Shaping a minibinder for a bacterial sulfur carrier

A phenylalanine sits in a loop of the bacterial molybdopterin synthase sulfur carrier subunit, just after two acidic residues. It offers a binder a broad, oily ring right beside a patch of negative charge. This series compared mutants of a 92-residue helical minibinder against that site.

Target sequence: MNSKRIHIQYYAFFRELCGRSEEILETSAQSPSEIFKQFQRRYPSSLSQQDIKVAVNDEFVSWSTVLQDGDSVAFIPPVAGG

Starting binder: SHSKMLEVYKEIADLTPEEIKEEILKLAKEDPETAAYALILASMGEYNGEIYDEEYLSFLLEKYVPRVLPEASEEDREKVKEALRKVVKELQ

Predicted starting complex, target first:
């Protein structure tokens, strides 16, 4: 099966949860949803896809967007709004 | 635009609620469009998901702006509200 390299950016809550601001994954995942599910297994938390947004190559996209080799993915938690 | 919204997100993502309010107050005078993006991002903690309809816009204009910017002049609040109408329609 074809593996690809995905650059992940972590902000706010997720950066604190996993202890890093970025990483490069070699993965067979084809969508941000699949990457997030893998991330949740590694780092359980109460936030779900419904609570956050996702961006690919600096554009907000659907969680089912098809990823390409070299894509940059960012999980976008809400900011502290009060 | 979505890229502008992500740019603004990166600048405010780690700020406290008080720091975000201070930044929005400054932007309301200097750059109402950027203030509008910051307000949308800050409001997302109260609205789950991506709601860019008339009810969401009404909430922003009638409740959220007065709550976040009580110290701004009426003129600055109106500039921000007009920017919000423009930006919300662009994001639909």
């Amino acid at each position: 099966m074809n593996s690809k390299r995905i650059h992940i950016q972590y902000y706010a809550f997720f950066r604190e949860l996993c202890g890093r601001s970025e990483e490069i994954l070699e993965t067979s995942a084809q969508s941000p949803s699949e990457i997030f599910k893998q991330f949740q297994r590694r780092y359980p938390s109460s936030l779900s896809q419904q609570d956050i947004k996702v961006a690919v190559n600096d554009e907000f996209v659907s969680w089912s967007t098809v990823l390409q080799d070299g894509d940059s993915v960012a999980f976008i938690p809400p900011v502290a709004g009060g | 635009s979505h890229s502008k919204m992500l740019e603004v997100y990166k600048e405010i993502a780690d700020l406290t609620p008080e720091e975000i309010k201070e930044e929005i107050l400054k932007l309301a005078k200097e750059d109402p469009e950027t203030a509008a993006y910051a307000l949308i991002l800050a409001s997302m903690g109260e609205y789950n998901g991506e709601i860019y309809d008339e009810e969401y816009l009404s909430f922003l204009l009638e409740k959220y702006v007065p709550r976040v910017l009580p110290e701004a002049s009426e003129e600055d609040r109106e500039k921000v509200k007009e920017a919000l109408r423009k930006v919300v329609k662009e994001l639909q």

All structures and binding outcomes here are predictions, with no affinity measurements behind them. At the start, the binder's first helix laid H2, M5 and L6 against that phenylalanine, the target's F60, while Y9 rested on the target's Y11, I76 and V79. In the following loop, the binder's D14 formed a salt bridge with the target's R15. Each mutant was built on, and compared with, the best design so far.

The first mutant combined S3K, Y9F, D14I and P17F, and predicted binding was reduced. The model could not place it reliably on the target. Y9F removed the hydroxyl that had hydrogen-bonded to the backbone of the target's P77, and D14I removed the charge paired with the target's R15. Either loss could have mattered.

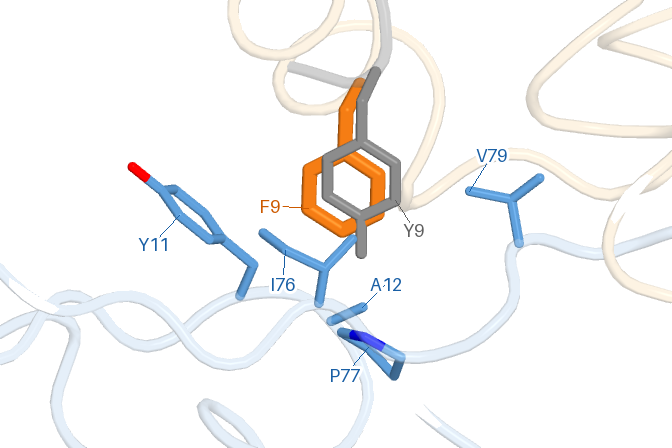
Y9F, with the old side chain in gray, the new one in orange and target residues including Y11, I76 and P77 in blue. The close-ups each come from a single predicted structure, whose polar contacts are dashed; a bond that most other predictions lack is treated as absent in the text.

D14W with A42L came out far behind in the prediction. No dependable bound structure emerged. The salt-bridging aspartate was gone, and a larger side chain had replaced an alanine in helix 3 that only grazed the target's V79 and G81, so lost charge pairing and crowding were both possible causes.

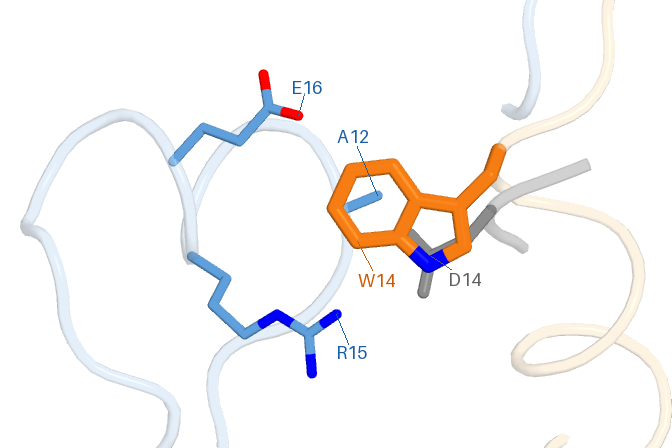
D14W near the target's A12, R15 and E16.

A mutant carrying L6S, L15F, A42K and E50K was less likely to bind, by the model. Its position on the target was uncertain. Of the replaced residues, only L6 had made substantial contact, against the target's D58 and F60. A small, polar serine would cover that ring poorly, though the other swaps may have contributed.

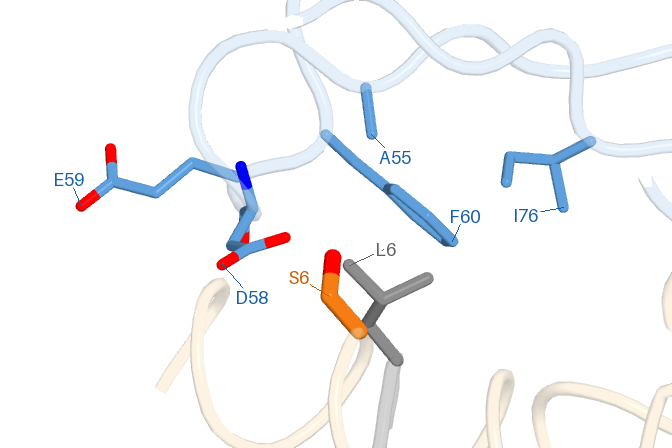
L6S beside the target's A55, D58, F60 and I76.

Pairing Y9W with D14L reduced predicted binding. Again the model found no convincing arrangement. Tryptophan may have been too bulky for the tyrosine's place among the target's Y11, I76 and V79, and leucine could not supply the charge that had attracted the target's R15.

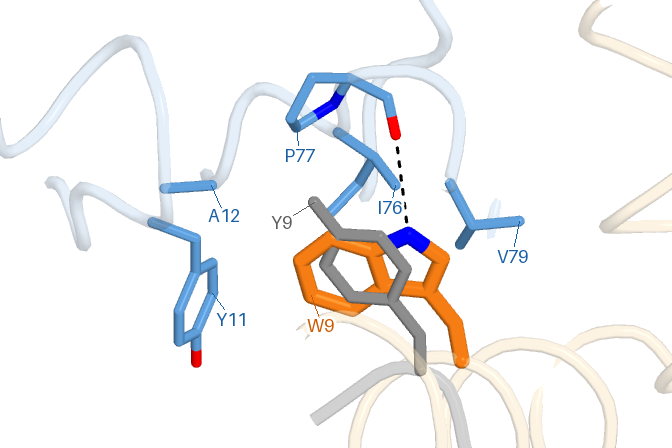
Y9W among the target's Y11, I76, P77 and V79.

A42I on its own left predicted binding essentially unchanged. Isoleucine settled against the target's V79 and G81, which alanine had scarcely reached. There was evidently room for a larger side chain, making simple crowding a weaker explanation for the A42L mutant, but filling it brought no clear benefit. The starting binder remained the best design so far.

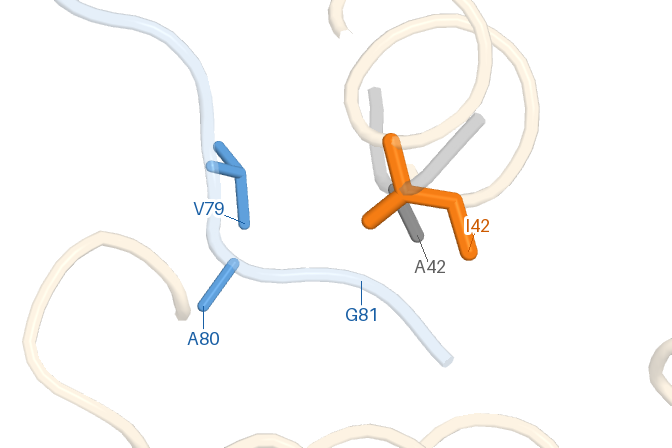
A42I next to the target's V79, A80 and G81.

The single swap L6F improved predicted binding. In helix 1, leucine had touched the target's D58 and F60. Phenylalanine kept both and also reached the target's Y11, A55, A74 and I76, suggesting that its flat ring filled a hydrophobic hollow more completely. Elsewhere, the binder's L41 met the target's F60, while Y9 lost its hydrogen bond to the target's P77. This became the best design so far.

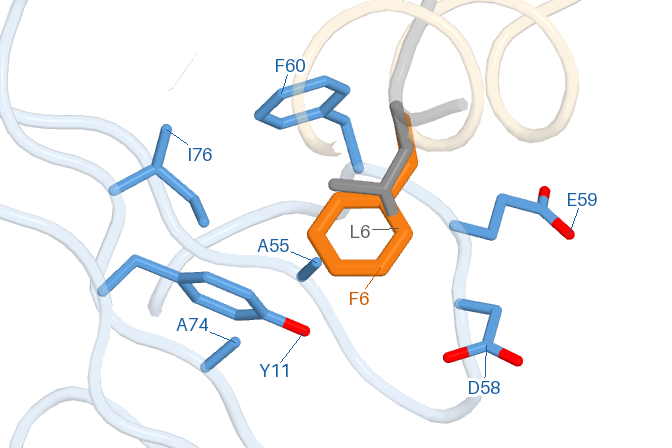
L6F amid the target's Y11, A55, D58, F60, A74 and I76.

With M5R and G45L added, the design fell far behind in the prediction. Arginine still lay against the target's F60, but brought a charge to an oily contact. In helix 3, where glycine had just brushed the target's P78, leucine pressed on I76 and V79, and the binder's I20 lost its contact with V79. The added bulk may have disturbed the fit along this target loop.

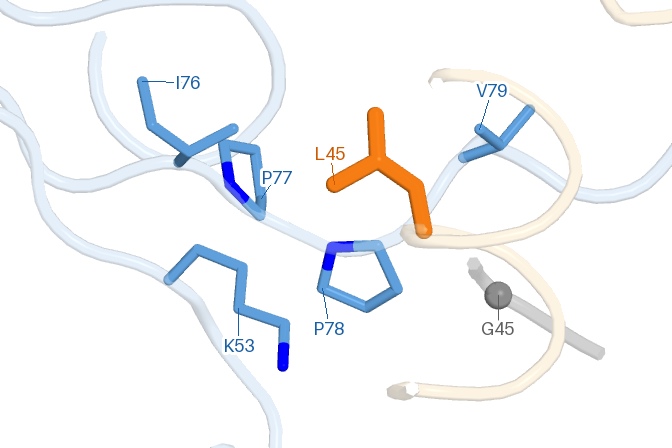
G45L near the target's I76, P78 and V79, with the old binder laid onto the new pose.

M5A, F6M, D14T and L41F together reduced predicted binding. Methionine at position 6 gave up the ring's contacts with the target's A55, F60 and A74, and threonine hardly reached the target's R15. There were gains too, including F41 touching the target's I76 and a salt bridge from K10 to the target's D58, but apparently not enough to compensate.

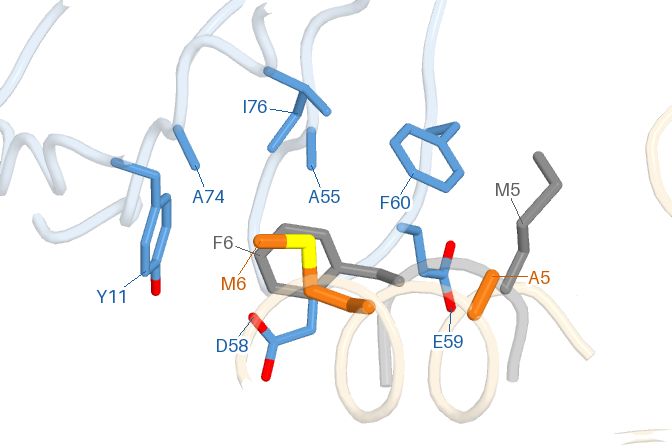
F6M and M5A with the target's Y11, A55, D58, F60, A74 and I76.

The loop swaps A13L and L15R made the binder much less likely to bind, by the model. Alanine had sat lightly by the target's A12 and V79, whereas leucine leaned on the target's Y11. Position 15 only skimmed the target's A80 before and after. These contacts do not explain so large a drop.

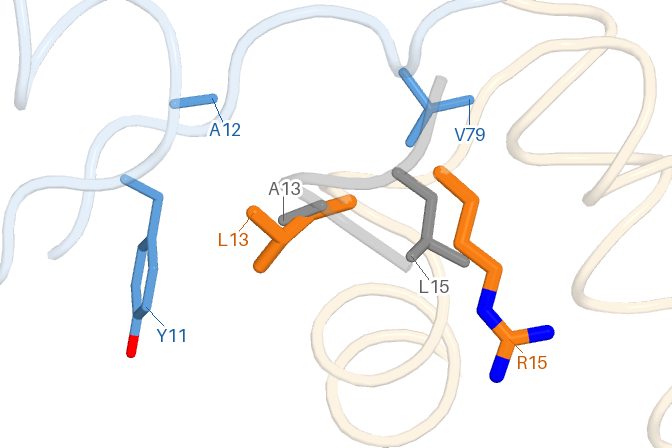
The binder's A13L and L15R near the target's Y11, A12 and V79.

D14T with P17S came out behind in the prediction. Threonine lost the salt bridge to the target's R15 and found no lasting partner. In helix 2, serine traded proline's packing against the target's A80 for a hydrogen bond to the backbone of G81. That bond seemingly could not make up for what was lost.

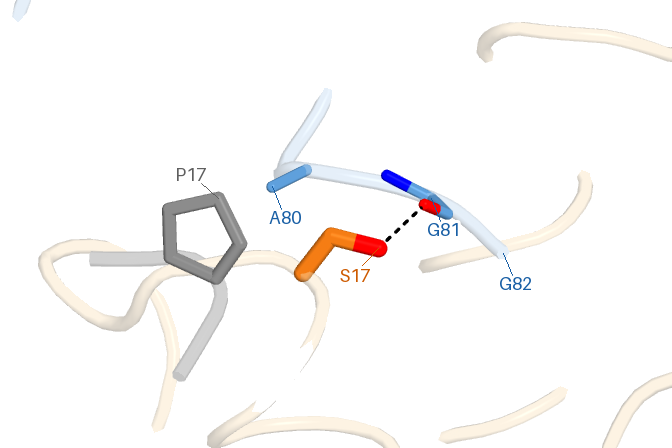
P17S beside the target's A80, G81 and G82.

Predicted binding was about the same after I20L, G45A, R67K and D76E. Leucine in helix 2 kept contact with the target's A80 but let go of V79, and alanine at position 45 only grazed the target's P78, V79 and G81. The other two swaps preserved their charges and had no stable contact with the target. The L6F mutant remained the best design so far.

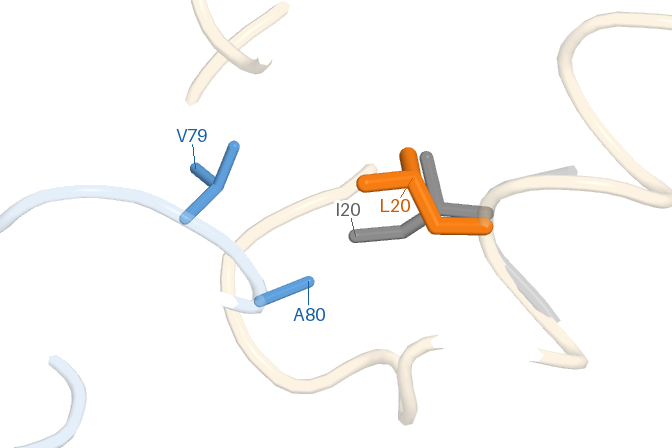
I20L alongside the target's V79 and A80.

Another mutant joined I20L and G45A to H2Y and S3R, and it came out ahead in the prediction. Where serine had hardly touched the target, arginine formed a salt bridge with E59 and a hydrogen bond to the backbone of N57. Position 2 kept its packing and gained a backbone-to-backbone hydrogen bond with the target's F60. Since I20L and G45A had appeared in a neutral mutant, the gain probably arose at the start of helix 1, where positive charge suited the target's acidic loop. All four swaps were carried forward.

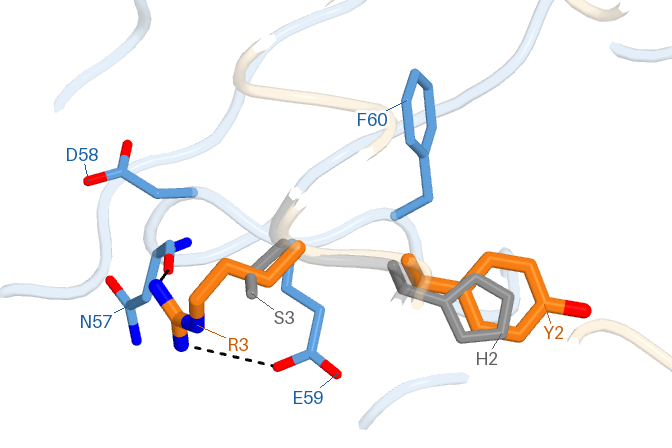
H2Y and S3R by the target's N57, D58, E59 and F60.

Y2K, R3N, Y9D and N48Y sharply reduced predicted binding. The model no longer settled on a bound structure. Asparagine lacked the charge that had paired with the target's E59, and aspartate put a short, charged group where tyrosine had covered the target's Y11, I76 and V79. Burying a charge there would probably be costly, although no swap was tested alone.

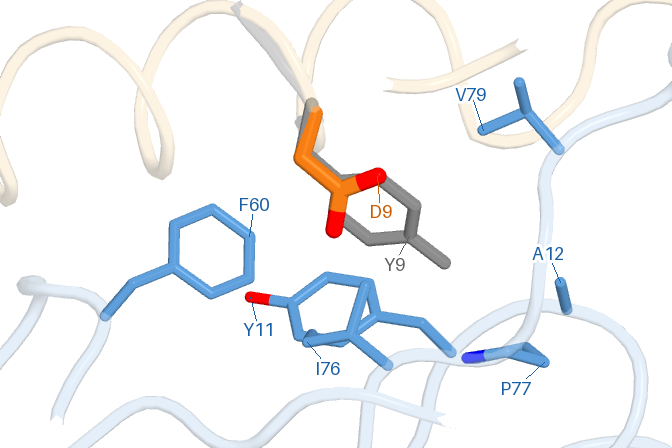
Y9D near the target's Y11, I76 and V79, with the mutant laid onto the earlier design's pose.

The mutant with F6W and I12Y was far less likely to bind, by the model. It too could not be placed with confidence. The hollow that favored phenylalanine over leucine may have been too tight for tryptophan's double ring, or tyrosine may have fitted badly where isoleucine had rested on the target's V79.

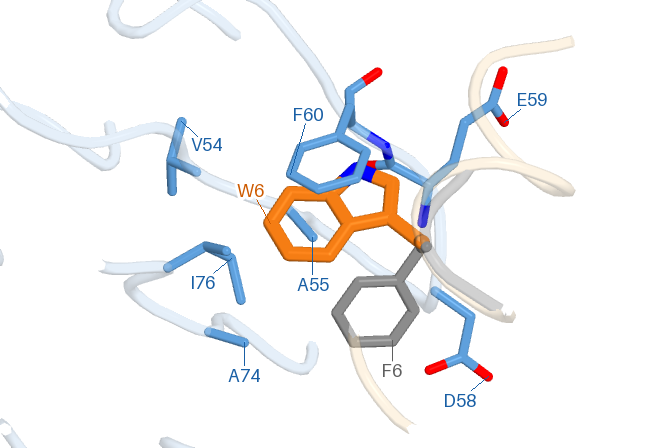
F6W near the target's A55, F60, A74 and I76, with the mutant laid onto the earlier design's pose.

D14P alone put the design far behind in the prediction. The salt bridge to the target's R15 vanished, and helix 1 changed its contacts as well: F6 lost the target's A74, K10 lost the target's Y11, and Y9 picked up the target's F60. Proline restricts the backbone, so it may have distorted the loop in addition to removing the charge.

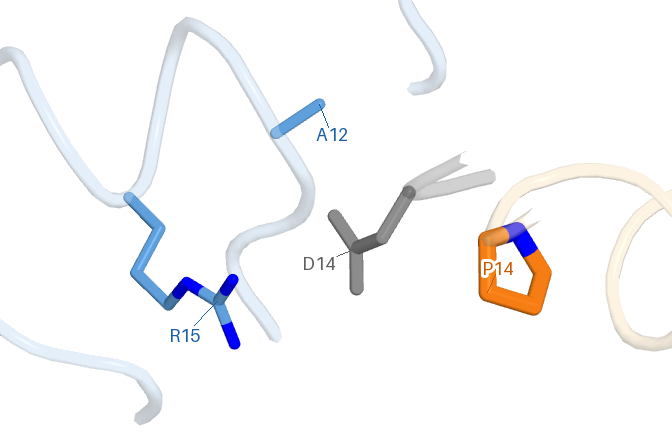
D14P opposite the target's A12 and R15.

Predicted binding was reduced by A13S with D14A. Serine, like the alanine before it, made only glancing contact, while position 14 lost its hold on the target's R15. The drop was smaller than with proline, consistent with a useful salt bridge and an additional penalty for constraining the loop.

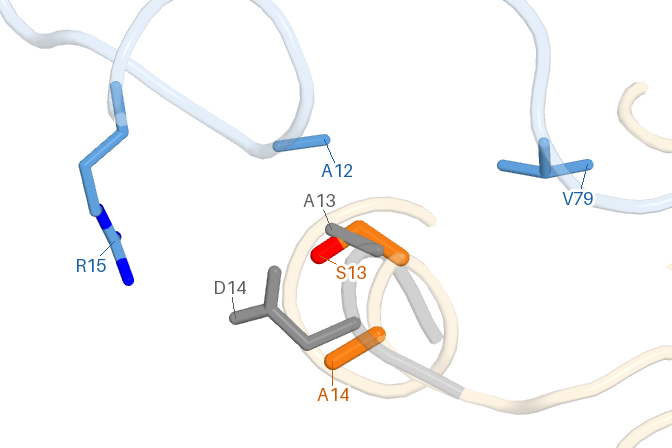
A13S and D14A near the target's A12, R15 and V79.

With M5L as its only swap, the next mutant came out behind in the prediction. Both side chains lay against the target's F60, so the contacts offer no clear reason. Perhaps the longer, unbranched methionine followed the face of the ring more closely.

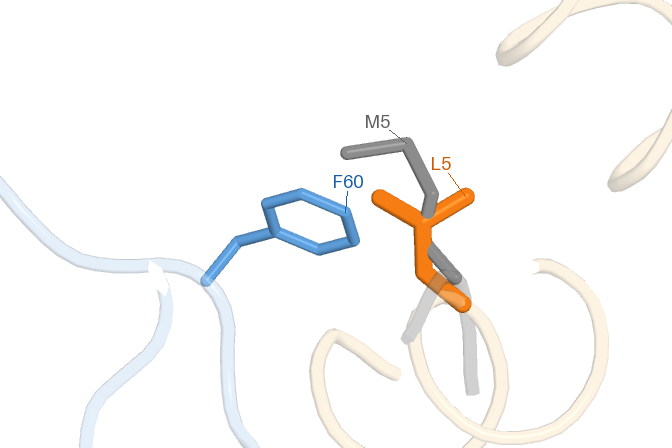
M5L against the target's F60.

Y2H, which restored the original histidine, together with G49P greatly improved predicted binding. Histidine gave up contact with the target's E59 but kept the packing and backbone hydrogen bond with F60. Proline only brushed the target's K53, yet its neighbor N48 gained hydrogen bonds to K53 and to the backbone of the target's I52. Proline may have held this binder loop in a useful shape, though its effect cannot be separated from that of Y2H. Both swaps entered the best design so far.

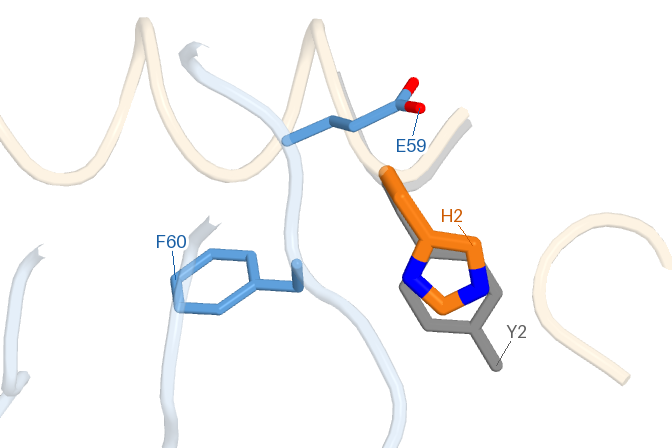
Y2H beside the target's E59 and F60.

H2S, R3K, M5I and M44F left the binder less likely to bind, by the model. Serine lost the backbone hydrogen bond with the target's F60, while isoleucine still touched that ring. Lysine, despite its charge, kept neither the salt bridge to the target's E59 nor the bond to N57. In helix 3, phenylalanine retained methionine's contact with the target's K53 but not with I52 or P78. These losses may have added up, and the swaps were not kept.

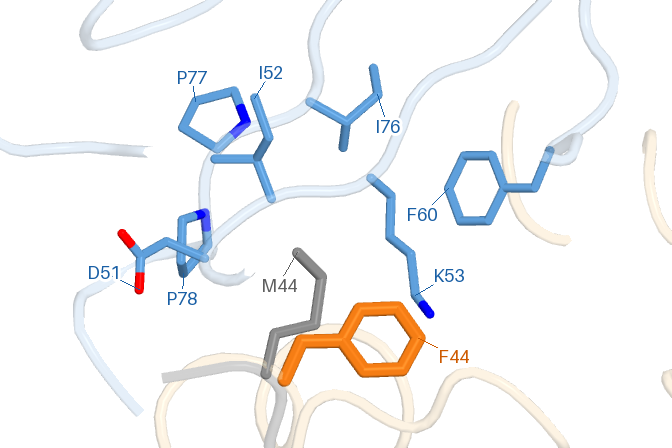
M44F near the target's I52, K53, F60 and P78.

The best design overall was the one produced by Y2H and G49P, which came out far ahead of the start in the prediction and had a confidently modelled interface. It differed from the starting binder by S3R, L6F, I20L, G45A and G49P.

Final binder: SHRKMFEVYKEIADLTPEELKEEILKLAKEDPETAAYALILASMAEYNPEIYDEEYLSFLLEKYVPRVLPEASEEDREKVKEALRKVVKELQ

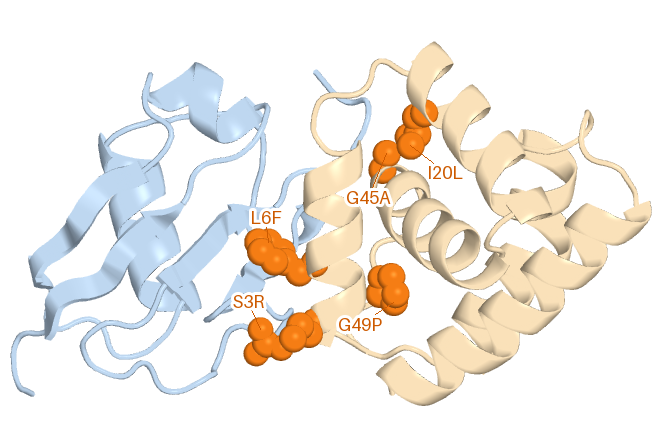
The whole final complex, with the target in pale blue, the binder in pale orange and side chains that differ from the start as orange spheres.

Against this target, the predictions favored a closely fitted hydrophobic face on the binder's first helix. The clearest case was phenylalanine at position 6, lying among the target's Y11, A55, F60, A74 and I76. Methionine at position 5 suited the target's F60 better than leucine did. Every mutant that replaced the binder's Y9 fell behind, though always with other swaps present. The binder's I12, P17 and L20 covered the target's V79 and A80, while L41 and M44 added packing from helix 3.

Around that core, the predictions favored matched polar partners: aspartate at position 14 for the target's R15, arginine at position 3 for its E59 and N57, and a loop with proline at position 49 that presented N48 to its I52 and K53. The things to avoid were losing the charge at position 14, especially to proline, and, on the less certain evidence of combined swaps, putting charge into the hydrophobic face or oversized side chains at positions 6 and 45.